A binder for this site on the dinitrogenase iron-molybdenum cofactor biosynthesis protein of a Thermoplasmatales archaeon had to fit a surface rich in glycine and proline. Such a surface offers few large side chains to grip, and its exposed backbone gives up water at a cost unless new partners are supplied. Arginines, amides and a few hydrophobic residues completed the site.

Target sequence: MHHQEMSQMWNSHGEIVGGDRMKVLITADGEDLEAKVDVKFGRAPYFLIVDTDNLSFEAMKNEAANEFGGAGVKAAQSVINKGVEAVITGNIGPNAYQVLRRAGIRIFKAGGKKVREAIEDLKNNELEEIVSPGPRGMFK

Starting binder, a 72-residue miniprotein: EEEEEEELEELEEELEDFIKIFENLKEYLEERLFNPEEGITEEEAEFYIDELYDSLYLIRMLIFEIEERRAR

The predicted pose of the binder on its target:
Amino acid sequence: MHHQEMSQMWNSHGEIVGGDRMKVLITADGEDLEAKVDVKFGRAPYFLIVDTDNLSFEAMKNEAANEFGGAGVKAAQSVINKGVEAVITGNIGPNAYQVLRRAGIRIFKAGGKKVREAIEDLKNNELEEIVSPGPRGMFK
Amino acid sequence: EEEEEEELEELEEELEDFIKIFENLKEYLEERLFNPEEGITEEEAEFYIDELYDSLYLIRMLIFEIEERRAR
Repeated sequence: MHHQEMSQMWNSHGEIVGGDRMKVLITADGEDLEAKVDVKFGRAPYFLIVDTDNLSFEAMKNEAANEFGGAGVKAAQSVINKGVEAVITGNIGPNAYQVLRRAGIRIFKAGGKKVREAIEDLKNNELEEIVSPGPRGMFK
Repeated sequence: EEEEEEELEELEEELEDFIKIFENLKEYLEERLFNPEEGITEEEAEFYIDELYDSLYLIRMLIFEIEERRAR
């Protein structure tokens, strides 16, 4: 099931084909869809795991957010275990980016938007995909 | 066997990728630390510190895994 759904999510041009039916993880500053997408991946306080078809979701604390160091990679490893097809976040460092991409997870930029808006933008292929992660551009 | 060799090669390639990320982070940090016009902010410094720890954490884990596989 999950492997089939992931293999059908992207067309030959890398565009989302099944955006209405994706499991996505959003880094957020609160616990519901009216929260904002957090500007940081690894130290965002919450993860929201959302089914884009019906907007049902689960909120959980990001256990890596308060790690002394290495929060980005530990957060990325935690995200992989959730079986999501995509991540919506603000900025992401190169290490966490590489970890997620090696697991086949694509990353989209929406820092500062409401989570609900970011999900709609993803479904409409209106979010920028992160393909060149920090440090460049992170401190504009 | 062939499957195990492919997995070891993938781990070695992954290690090389993260070493390159570490090298790039070092270069960027040096450029920022020695910028005479701006210096480096506390937020920017914390970012580089976090990323360097991420790099070292992954590099250490990959070396350990590669050596374990080679010892079998």

Helix 1 of the binder ran past the target's Arg102, Gln98 and Pro135. Helix 2 reached from the target's Phe139, across Asn95, to the stretch from Phe68 to Lys74. All structures and binding effects described here were computed, not measured. Each candidate carried substitutions in the binder and was compared with the reference, the best design up to that point.

## Candidate 1: the face of helix 2

Combining Glu51 to Gln, Asp54 to Glu, Ser55 to Thr and Leu58 to Phe was predicted to be a large setback. Glu51 had hydrogen bonded to the target's Asn95 and touched Gly93 and Pro94, whereas Gln51 kept only Gly93. The longer Glu54 bonded to the target's Gly72 backbone and Asn95 but left Val73, and Phe58 lost Val99. Thr55 retained its bond to Asn95. The binder shifted, suggesting a poorer fit that could not be assigned to one substitution.

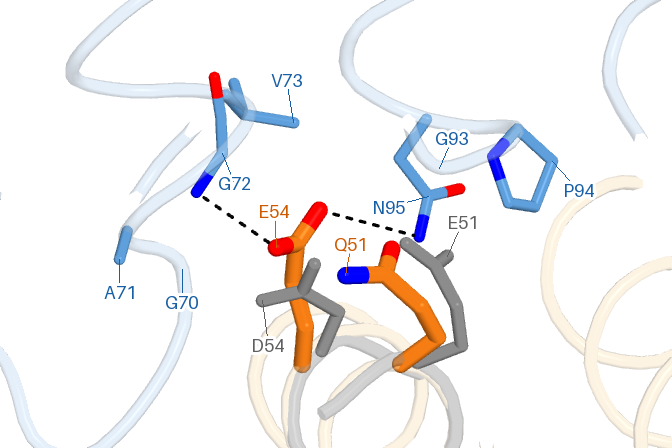
Asp54 to Glu and Glu51 to Gln near target Gly70 to Val73 and Gly93 to Asn95, with the old binder laid onto the new pose, old side chains gray, new ones orange and target residues blue. These views use one predicted model apiece and draw its polar contacts as dashes; the text goes by what most predictions agree on, which may be fewer bonds.

## Candidate 2: histidine at 51

With Glu51 to His, computed binding came out far weaker than for the reference. The binder's backbone still bonded to the target's Asn95, but the side-chain bond and the contacts with Gly93 and Pro94 disappeared. A shorter, rigid ring probably could not reach where glutamate had.

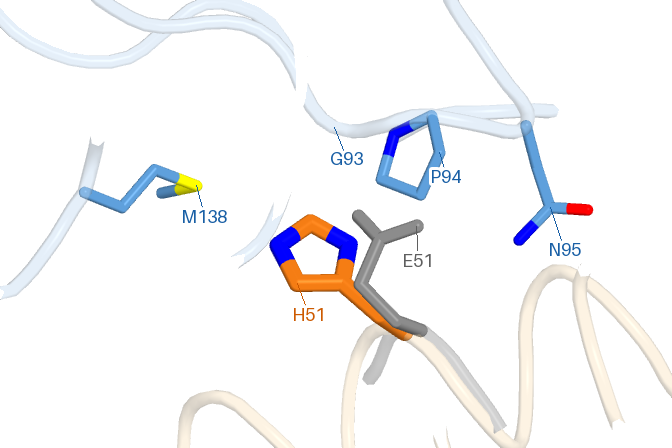
Glu51 to His beside target Gly93, Pro94, Asn95 and Met138.

## Candidate 3: positions 21, 51, 58 and 61

The variant with Ile21 to Arg, Glu51 to His, Leu58 to Phe and Met61 to Ala had a far looser predicted grip. It could not be placed reliably, so its contacts were unknown. His51 had already been costly alone, and Arg21 put a charge where isoleucine had covered the target's Pro94 and Gln98.

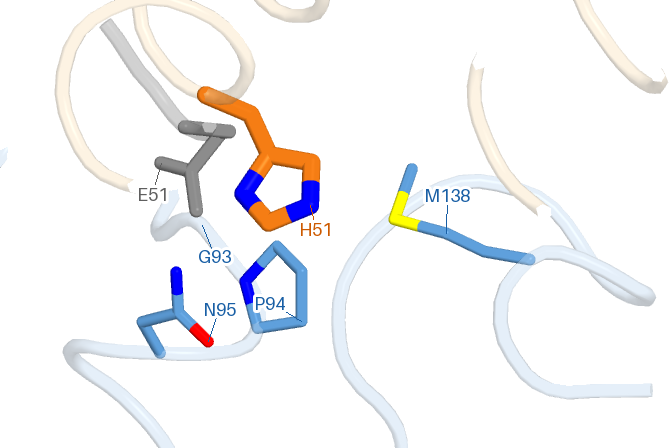
Glu51 to His with target Gly93, Pro94, Asn95 and Met138.

## Candidate 4: phenylalanine at 54

With Asp54 to Phe, the modelled hold on the target loosened sharply, and no dependable arrangement emerged. Asp54 had nestled among the target's Gly70, Gly72, Val73 and Asn95, bonding to the Val73 backbone. Backbone NH groups at the start of a helix, as here, need hydrogen-bond acceptors. A phenyl ring offered no such partner and was probably too bulky.

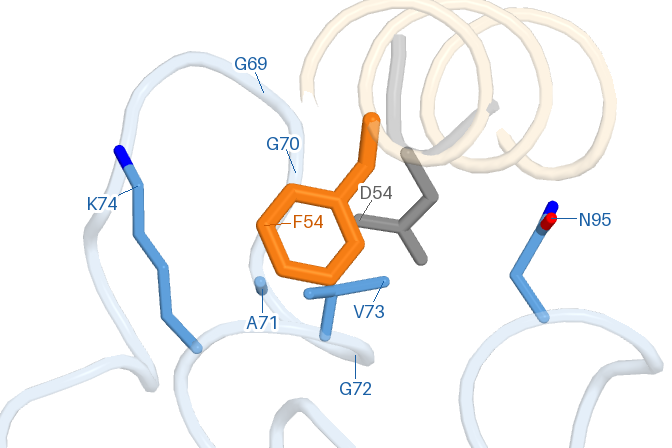
Asp54 to Phe, laid onto the earlier pose, near target Gly69 to Lys74 and Asn95.

## Candidate 5: the edges of the interface

Given Tyr28 to Leu, Glu43 to Leu, Glu44 to Val and Met61 to Arg, predicted affinity fell steeply. Tyr28 had rested on the target's Pro135 and Arg136, both glutamates had flanked Phe139, and Met61 had only grazed Gln77. The variant's position was too uncertain to show which change mattered.

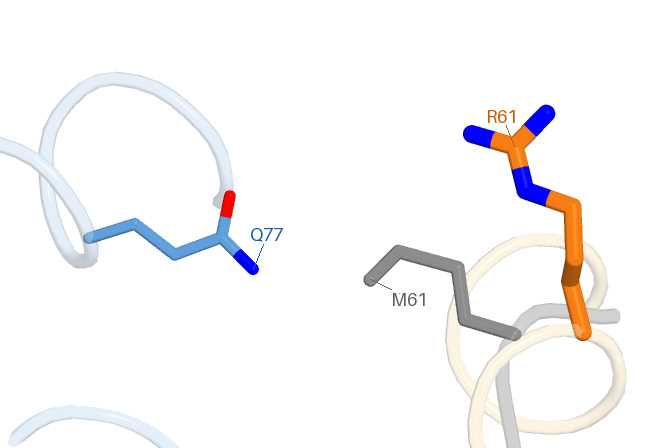
Met61 to Arg, laid onto the earlier pose, beside target Gln77.

## Candidate 6: glutamate at 25

The Leu25 to Glu variant was predicted to bind the target less favorably than the reference did. Glu25 gained a hydrogen bond to the target's Asn95 but gave up leucine's contact with Pro135. The new bond apparently did not repay the loss of nonpolar cover and the cost of stripping water from a carboxylate.

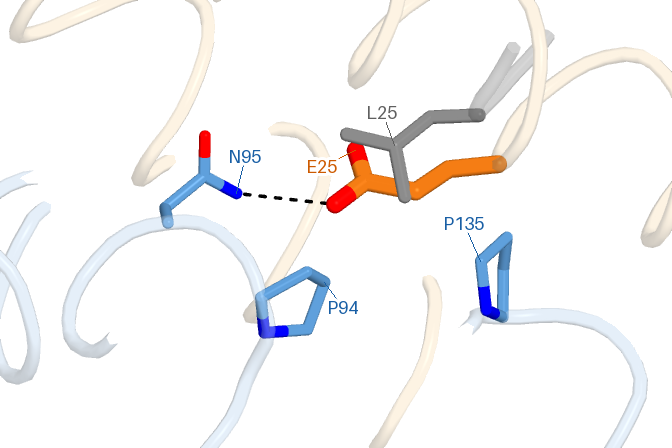
Leu25 to Glu among target Pro94, Asn95 and Pro135.

## Candidate 7: lysine at 51

Glu51 to Lys was likely a major setback, and the model found no trustworthy placement for it. Lysine reversed the charge and could not accept a hydrogen bond from the target's Asn95. Together with the histidine result, this suggested a need for glutamate's particular reach and chemistry.

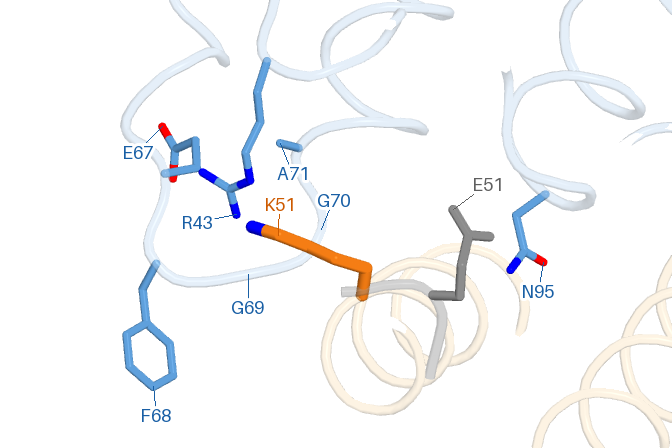
Glu51 to Lys, laid onto the earlier pose, with target Arg43, Glu67 to Ala71 and Asn95.

## Candidate 8: tyrosine at 47

With Phe47 to Tyr, predicted binding came out stronger than for the reference. Phenylalanine had lain against the target's Pro135, Met138 and Phe139. Tyrosine traded Met138 for Arg136 and Gly137, and hydrogen bonded to the backbone of Pro135 and Gly137. Its hydroxyl plausibly satisfied exposed polar groups while the ring preserved the packing. This candidate became the reference.

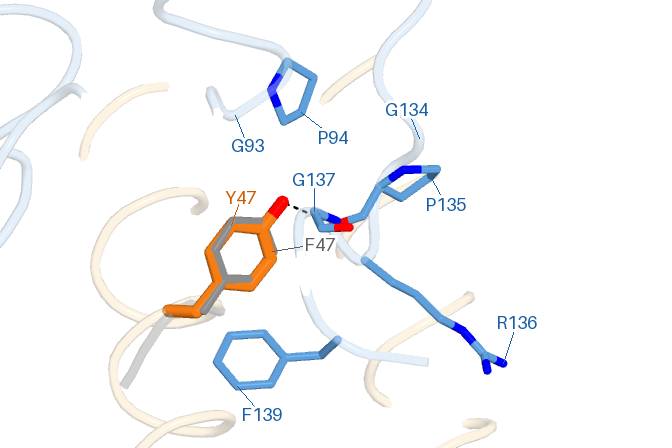
Phe47 to Tyr with target Gly93, Pro94, Gly134 to Gly137 and Phe139.

## Candidate 9: glutamine at 14

The Glu14 to Gln variant's computed grip was about the same as before. Both side chains leaned on the target's Arg102 without forming a salt bridge, which may explain why the charge was dispensable. The reference stayed unchanged.

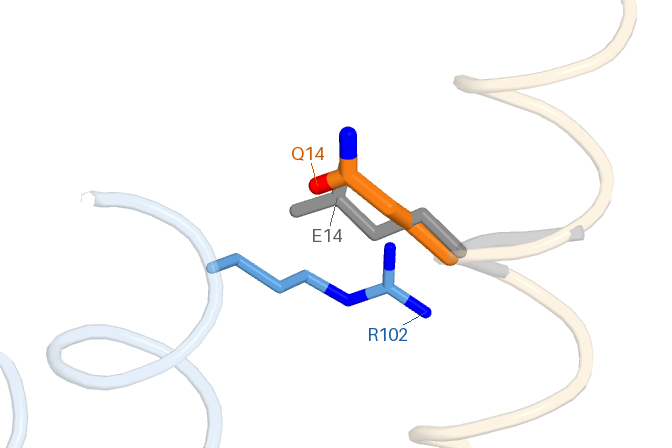
Glu14 to Gln beside target Arg102.

## Candidate 10: positions 14, 24, 50 and 54

With Glu14 to Met, Asn24 to Thr, Asp50 to Leu and Asp54 to Ala, the predicted hold loosened greatly. Met14 still touched the target's Arg102, and Thr24 moved from Pro135 to Met138. Leu50 reached Phe68 but forfeited a salt bridge to Arg43 and a bond to the Gly70 backbone. Ala54 touched only Asn95, abandoning the backbone of Gly72 and Val73. These polar losses were a plausible, though unisolated, cause.

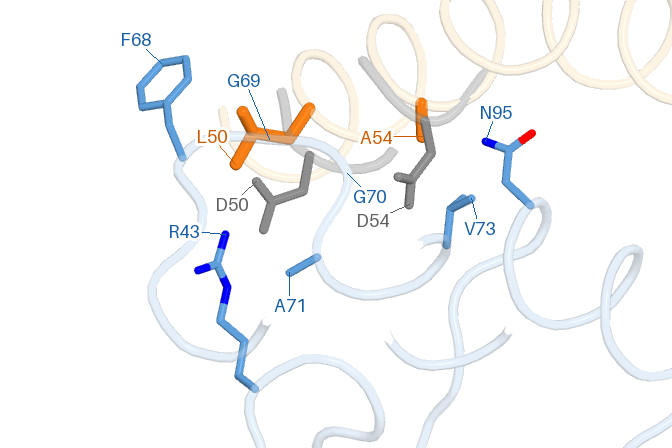
Asp54 to Ala and Asp50 to Leu near target Arg43, Phe68 to Ala71, Val73 and Asn95.

## Candidate 11: positions 18, 28, 43 and 51

After Phe18 to Tyr, Tyr28 to Phe, Glu43 to Lys and Glu51 to Asn, affinity was expected to decrease markedly. Tyr18 lost the target's Val99, Phe28 left Pro135 and Arg136 for Met138, and Lys43 let go of Phe139. The shorter Asn51 kept Pro94 and the backbone bond to Asn95, but lost Gly93 and the side-chain bond. That echoed His51, although any of these losses could have contributed.

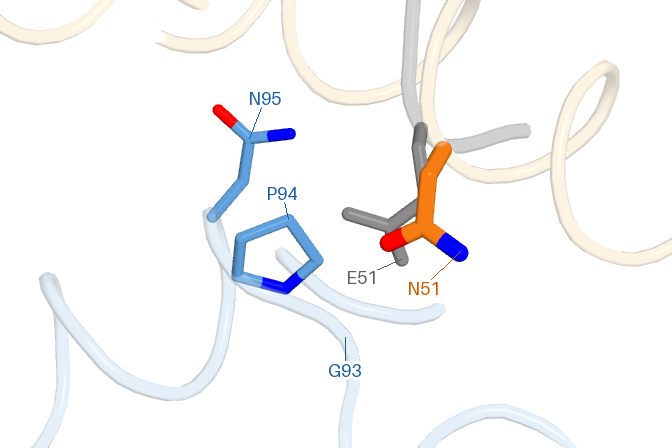
Glu51 to Asn beside target Gly93, Pro94 and Asn95.

## Candidate 12: positions 7, 33, 53 and 58

For the variant with Glu7 to Leu, Leu33 to Val, Tyr53 to Leu and Leu58 to Met, modelled binding was far less favorable than for the reference. Tyr53 had covered the target's Gly69 and Gly70, and Leu58 had met Val73 and Val99, while Glu7 and Leu33 had made no lasting contact. With no reliable structure for the complex, the cause remained open.

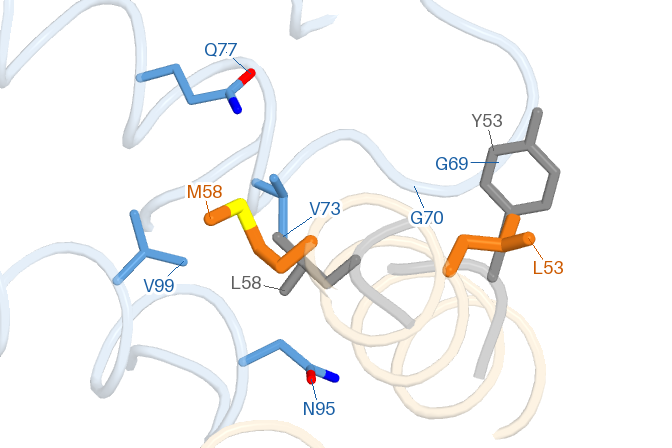
Leu58 to Met and Tyr53 to Leu, laid onto the earlier pose, near target Gly69, Gly70, Val73, Asn95 and Val99.

## Candidate 13: positions 14, 26, 53 and 58

Combining Glu14 to Gln, Lys26 to Ala, Tyr53 to Leu and Leu58 to Met was likely an improvement. Leu53 lay against the target's Phe68 and Gly69, Met58 kept Val73 and Val99, and Gln14 stayed by Arg102. Position 26 remained away from the target. The binder's Asp54 added bonds to the backbone of Gly70 and Ala71, and Tyr57 reached Gly70, suggesting closer seating on the glycine-rich stretch.

No single substitution could be credited, although Gln14 alone had made little difference. Because Leu53 and Met58 were tolerated here, the previous result may have arisen at position 7 or 33. All four substitutions were carried into the new reference.

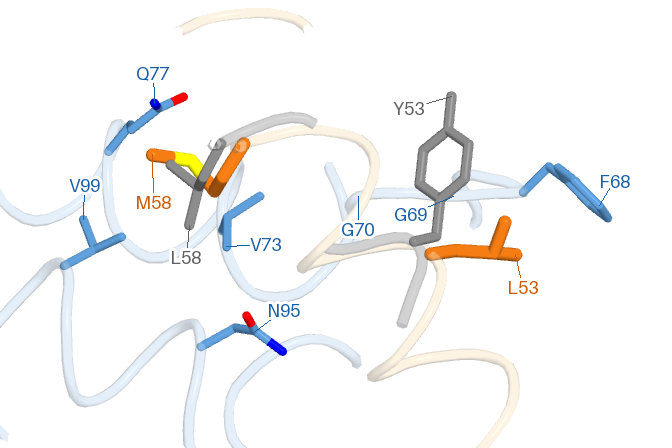
Leu58 to Met and Tyr53 to Leu near target Phe68 to Gly70, Val73, Gln77, Asn95 and Val99.

## Candidate 14: methionine at 53

With Leu53 to Met, modelled binding came out about equal to the reference. Methionine touched the same target residues, Phe68 and Gly69, so either nonpolar chain seemed adequate. Leucine was retained.

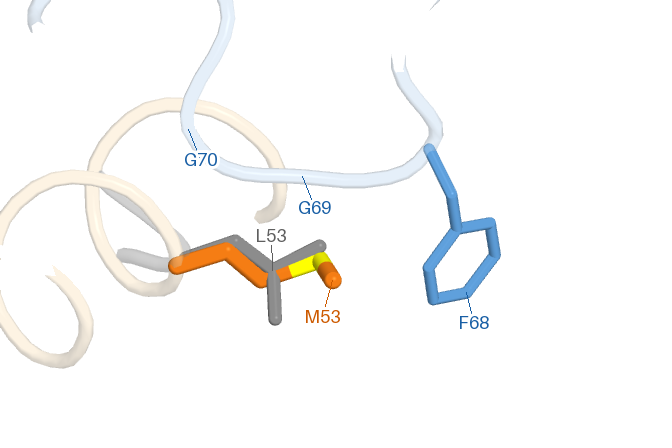
Leu53 to Met beside target Phe68, Gly69 and Gly70.

## Candidate 15: positions 10, 47, 54 and 55

The variant with Glu10 to Leu, Tyr47 to Lys, Asp54 to Asn and Ser55 to Asn had a much looser predicted grip and no credible placement. It removed Glu10's salt bridge to the target's Arg102 and the ring lying on the Pro135 loop. It also altered two partners of Asn95, so the effects could not be separated.

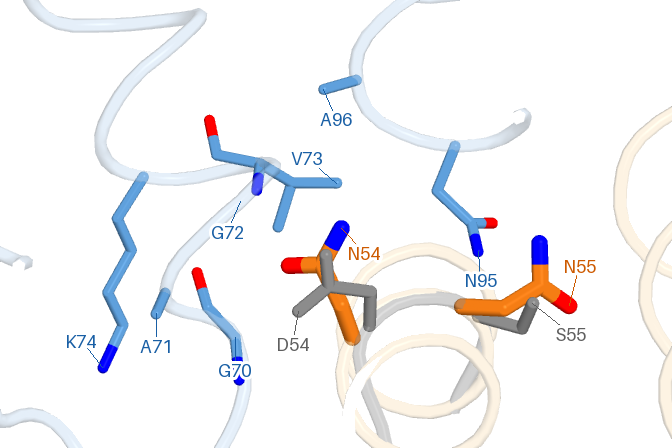
Asp54 to Asn and Ser55 to Asn, laid onto the earlier pose, near target Gly70 to Lys74, Asn95 and Ala96.

## Candidate 16: positions 18, 44, 50 and 54

With Phe18 to Arg, Glu44 to Asp, Asp50 to Gly and Asp54 to Val, the computed hold loosened severely, leaving the binder's position uncertain. Val54 could not accept bonds from the target's backbone, Gly50 could not pair with Arg43, and Arg18 replaced the ring beside Val99 with a charge. Glycine and valine may also have destabilized helix 2.

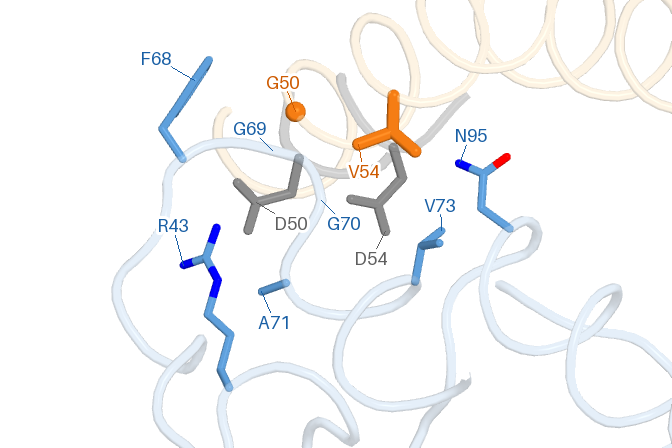
Asp54 to Val and Asp50 to Gly near target Arg43, Phe68 to Ala71, Val73 and Asn95.

## Candidate 17: asparagine at 54

With Asp54 to Asn alone, affinity was predicted to stay roughly put. Asparagine filled the same space and bonded to the target's backbone at Gly72 and Val73, though no longer at Gly70 and Ala71. Size and an accepting oxygen therefore seemed more important than charge, and candidate 15 had probably suffered from its other substitutions. The reference kept Asp54.

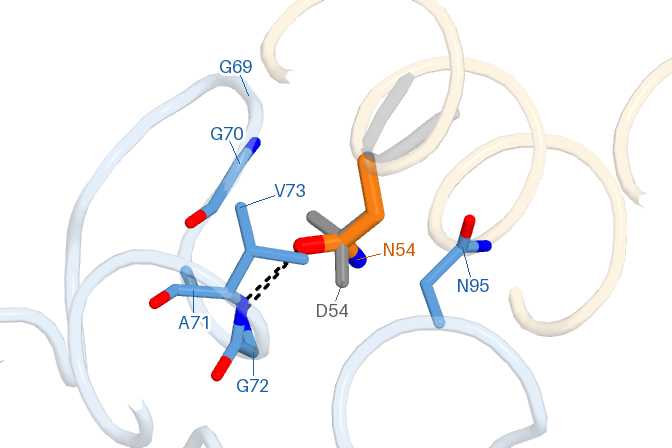
Asp54 to Asn beside target Gly69 to Val73 and Asn95.

## Candidate 18: positions 18, 28, 50 and 61

The variant with Phe18 to Thr, Tyr28 to Trp, Asp50 to Lys and Met61 to Gln was predicted to bind less favorably than the reference. Thr18 and Gln61 gained hydrogen bonds to the target's Gln98 and Gln77, respectively, and Trp28 kept Pro135 and Arg136. However, Phe18's packing was gone, and Lys50 set a positive charge beside Arg43 in place of a salt bridge. These costs presumably outweighed the new bonds.

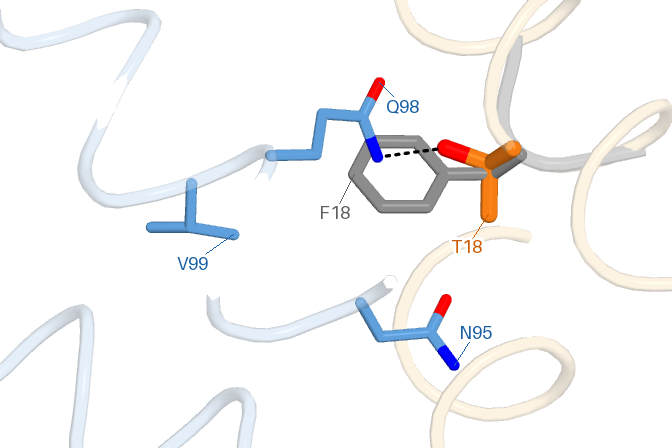
Phe18 to Thr near target Asn95, Gln98 and Val99.

## Candidate 19: positions 10, 24, 55 and 57

Combining Glu10 to Ala, Asn24 to Tyr, Ser55 to Asp and Tyr57 to Phe was predicted to be a large setback. Ala10 lost the salt bridge to the target's Arg102, Asp55 touched Asn95 without serine's hydrogen bond, and Phe57 lost Gly70. Tyr24 stayed on Pro135, but the binder's Tyr47 lost its hold there, perhaps through crowding. The individual contributions were unresolved.

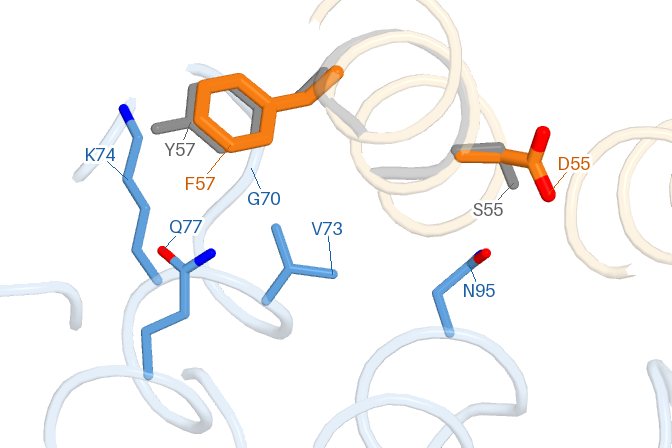
Tyr57 to Phe and Ser55 to Asp near target Gly70, Val73, Lys74, Gln77 and Asn95.

## The final design

Candidate 13 was the best overall, with a confidently modelled interface and far better predicted binding than the start. It carried Glu14 to Gln, Lys26 to Ala, Phe47 to Tyr, Tyr53 to Leu and Leu58 to Met.

Final sequence: EEEEEEELEELEEQLEDFIKIFENLAEYLEERLFNPEEGITEEEAEYYIDELLDSLYMIRMLIFEIEERRAR

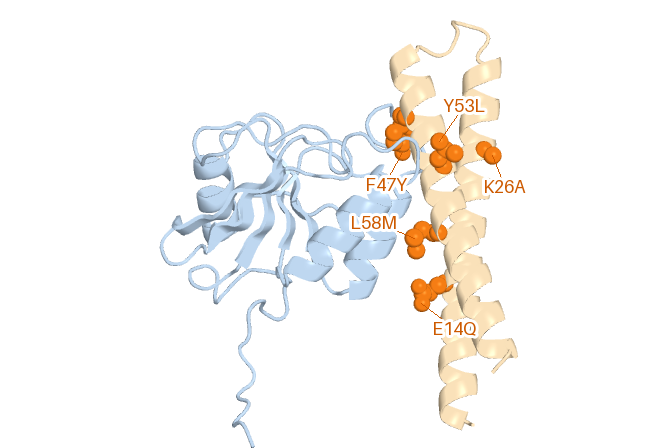
The final complex, with the target pale blue, the binder pale orange and side chains differing from the start as orange spheres.

## What the target asked of a binder

The predictions favored closely fitted polar groups on helix 2. Position 54 needed a compact acceptor, Asp or Asn, facing the target's backbone around Gly72 and Val73. Position 51 did best as glutamate against Gly93, Pro94 and Asn95, and position 47 as tyrosine, both packing and bonding along the Pro135 loop.

Around these, the preferred binder had nonpolar side chains: Leu25 on the target's Pro135, Leu or Met at 53 beside Phe68, and Phe18, Ile21 and Met58 over the patch formed by Pro94, Gln98, Val99 and Val73. Asp50 paired with the target's Arg43, Glu10 with Arg102, and Ser55 with Asn95. Of these, only positions 25 and 53 were tested singly.

The predictions argued against bulky or nonpolar residues at 54, replacement of Glu51, a charge at 25 and, more tentatively, a positive residue facing the target's Arg43. They favored adding a hydrogen bond when the existing packing survived, as at position 47, over gaining one at the expense of that packing.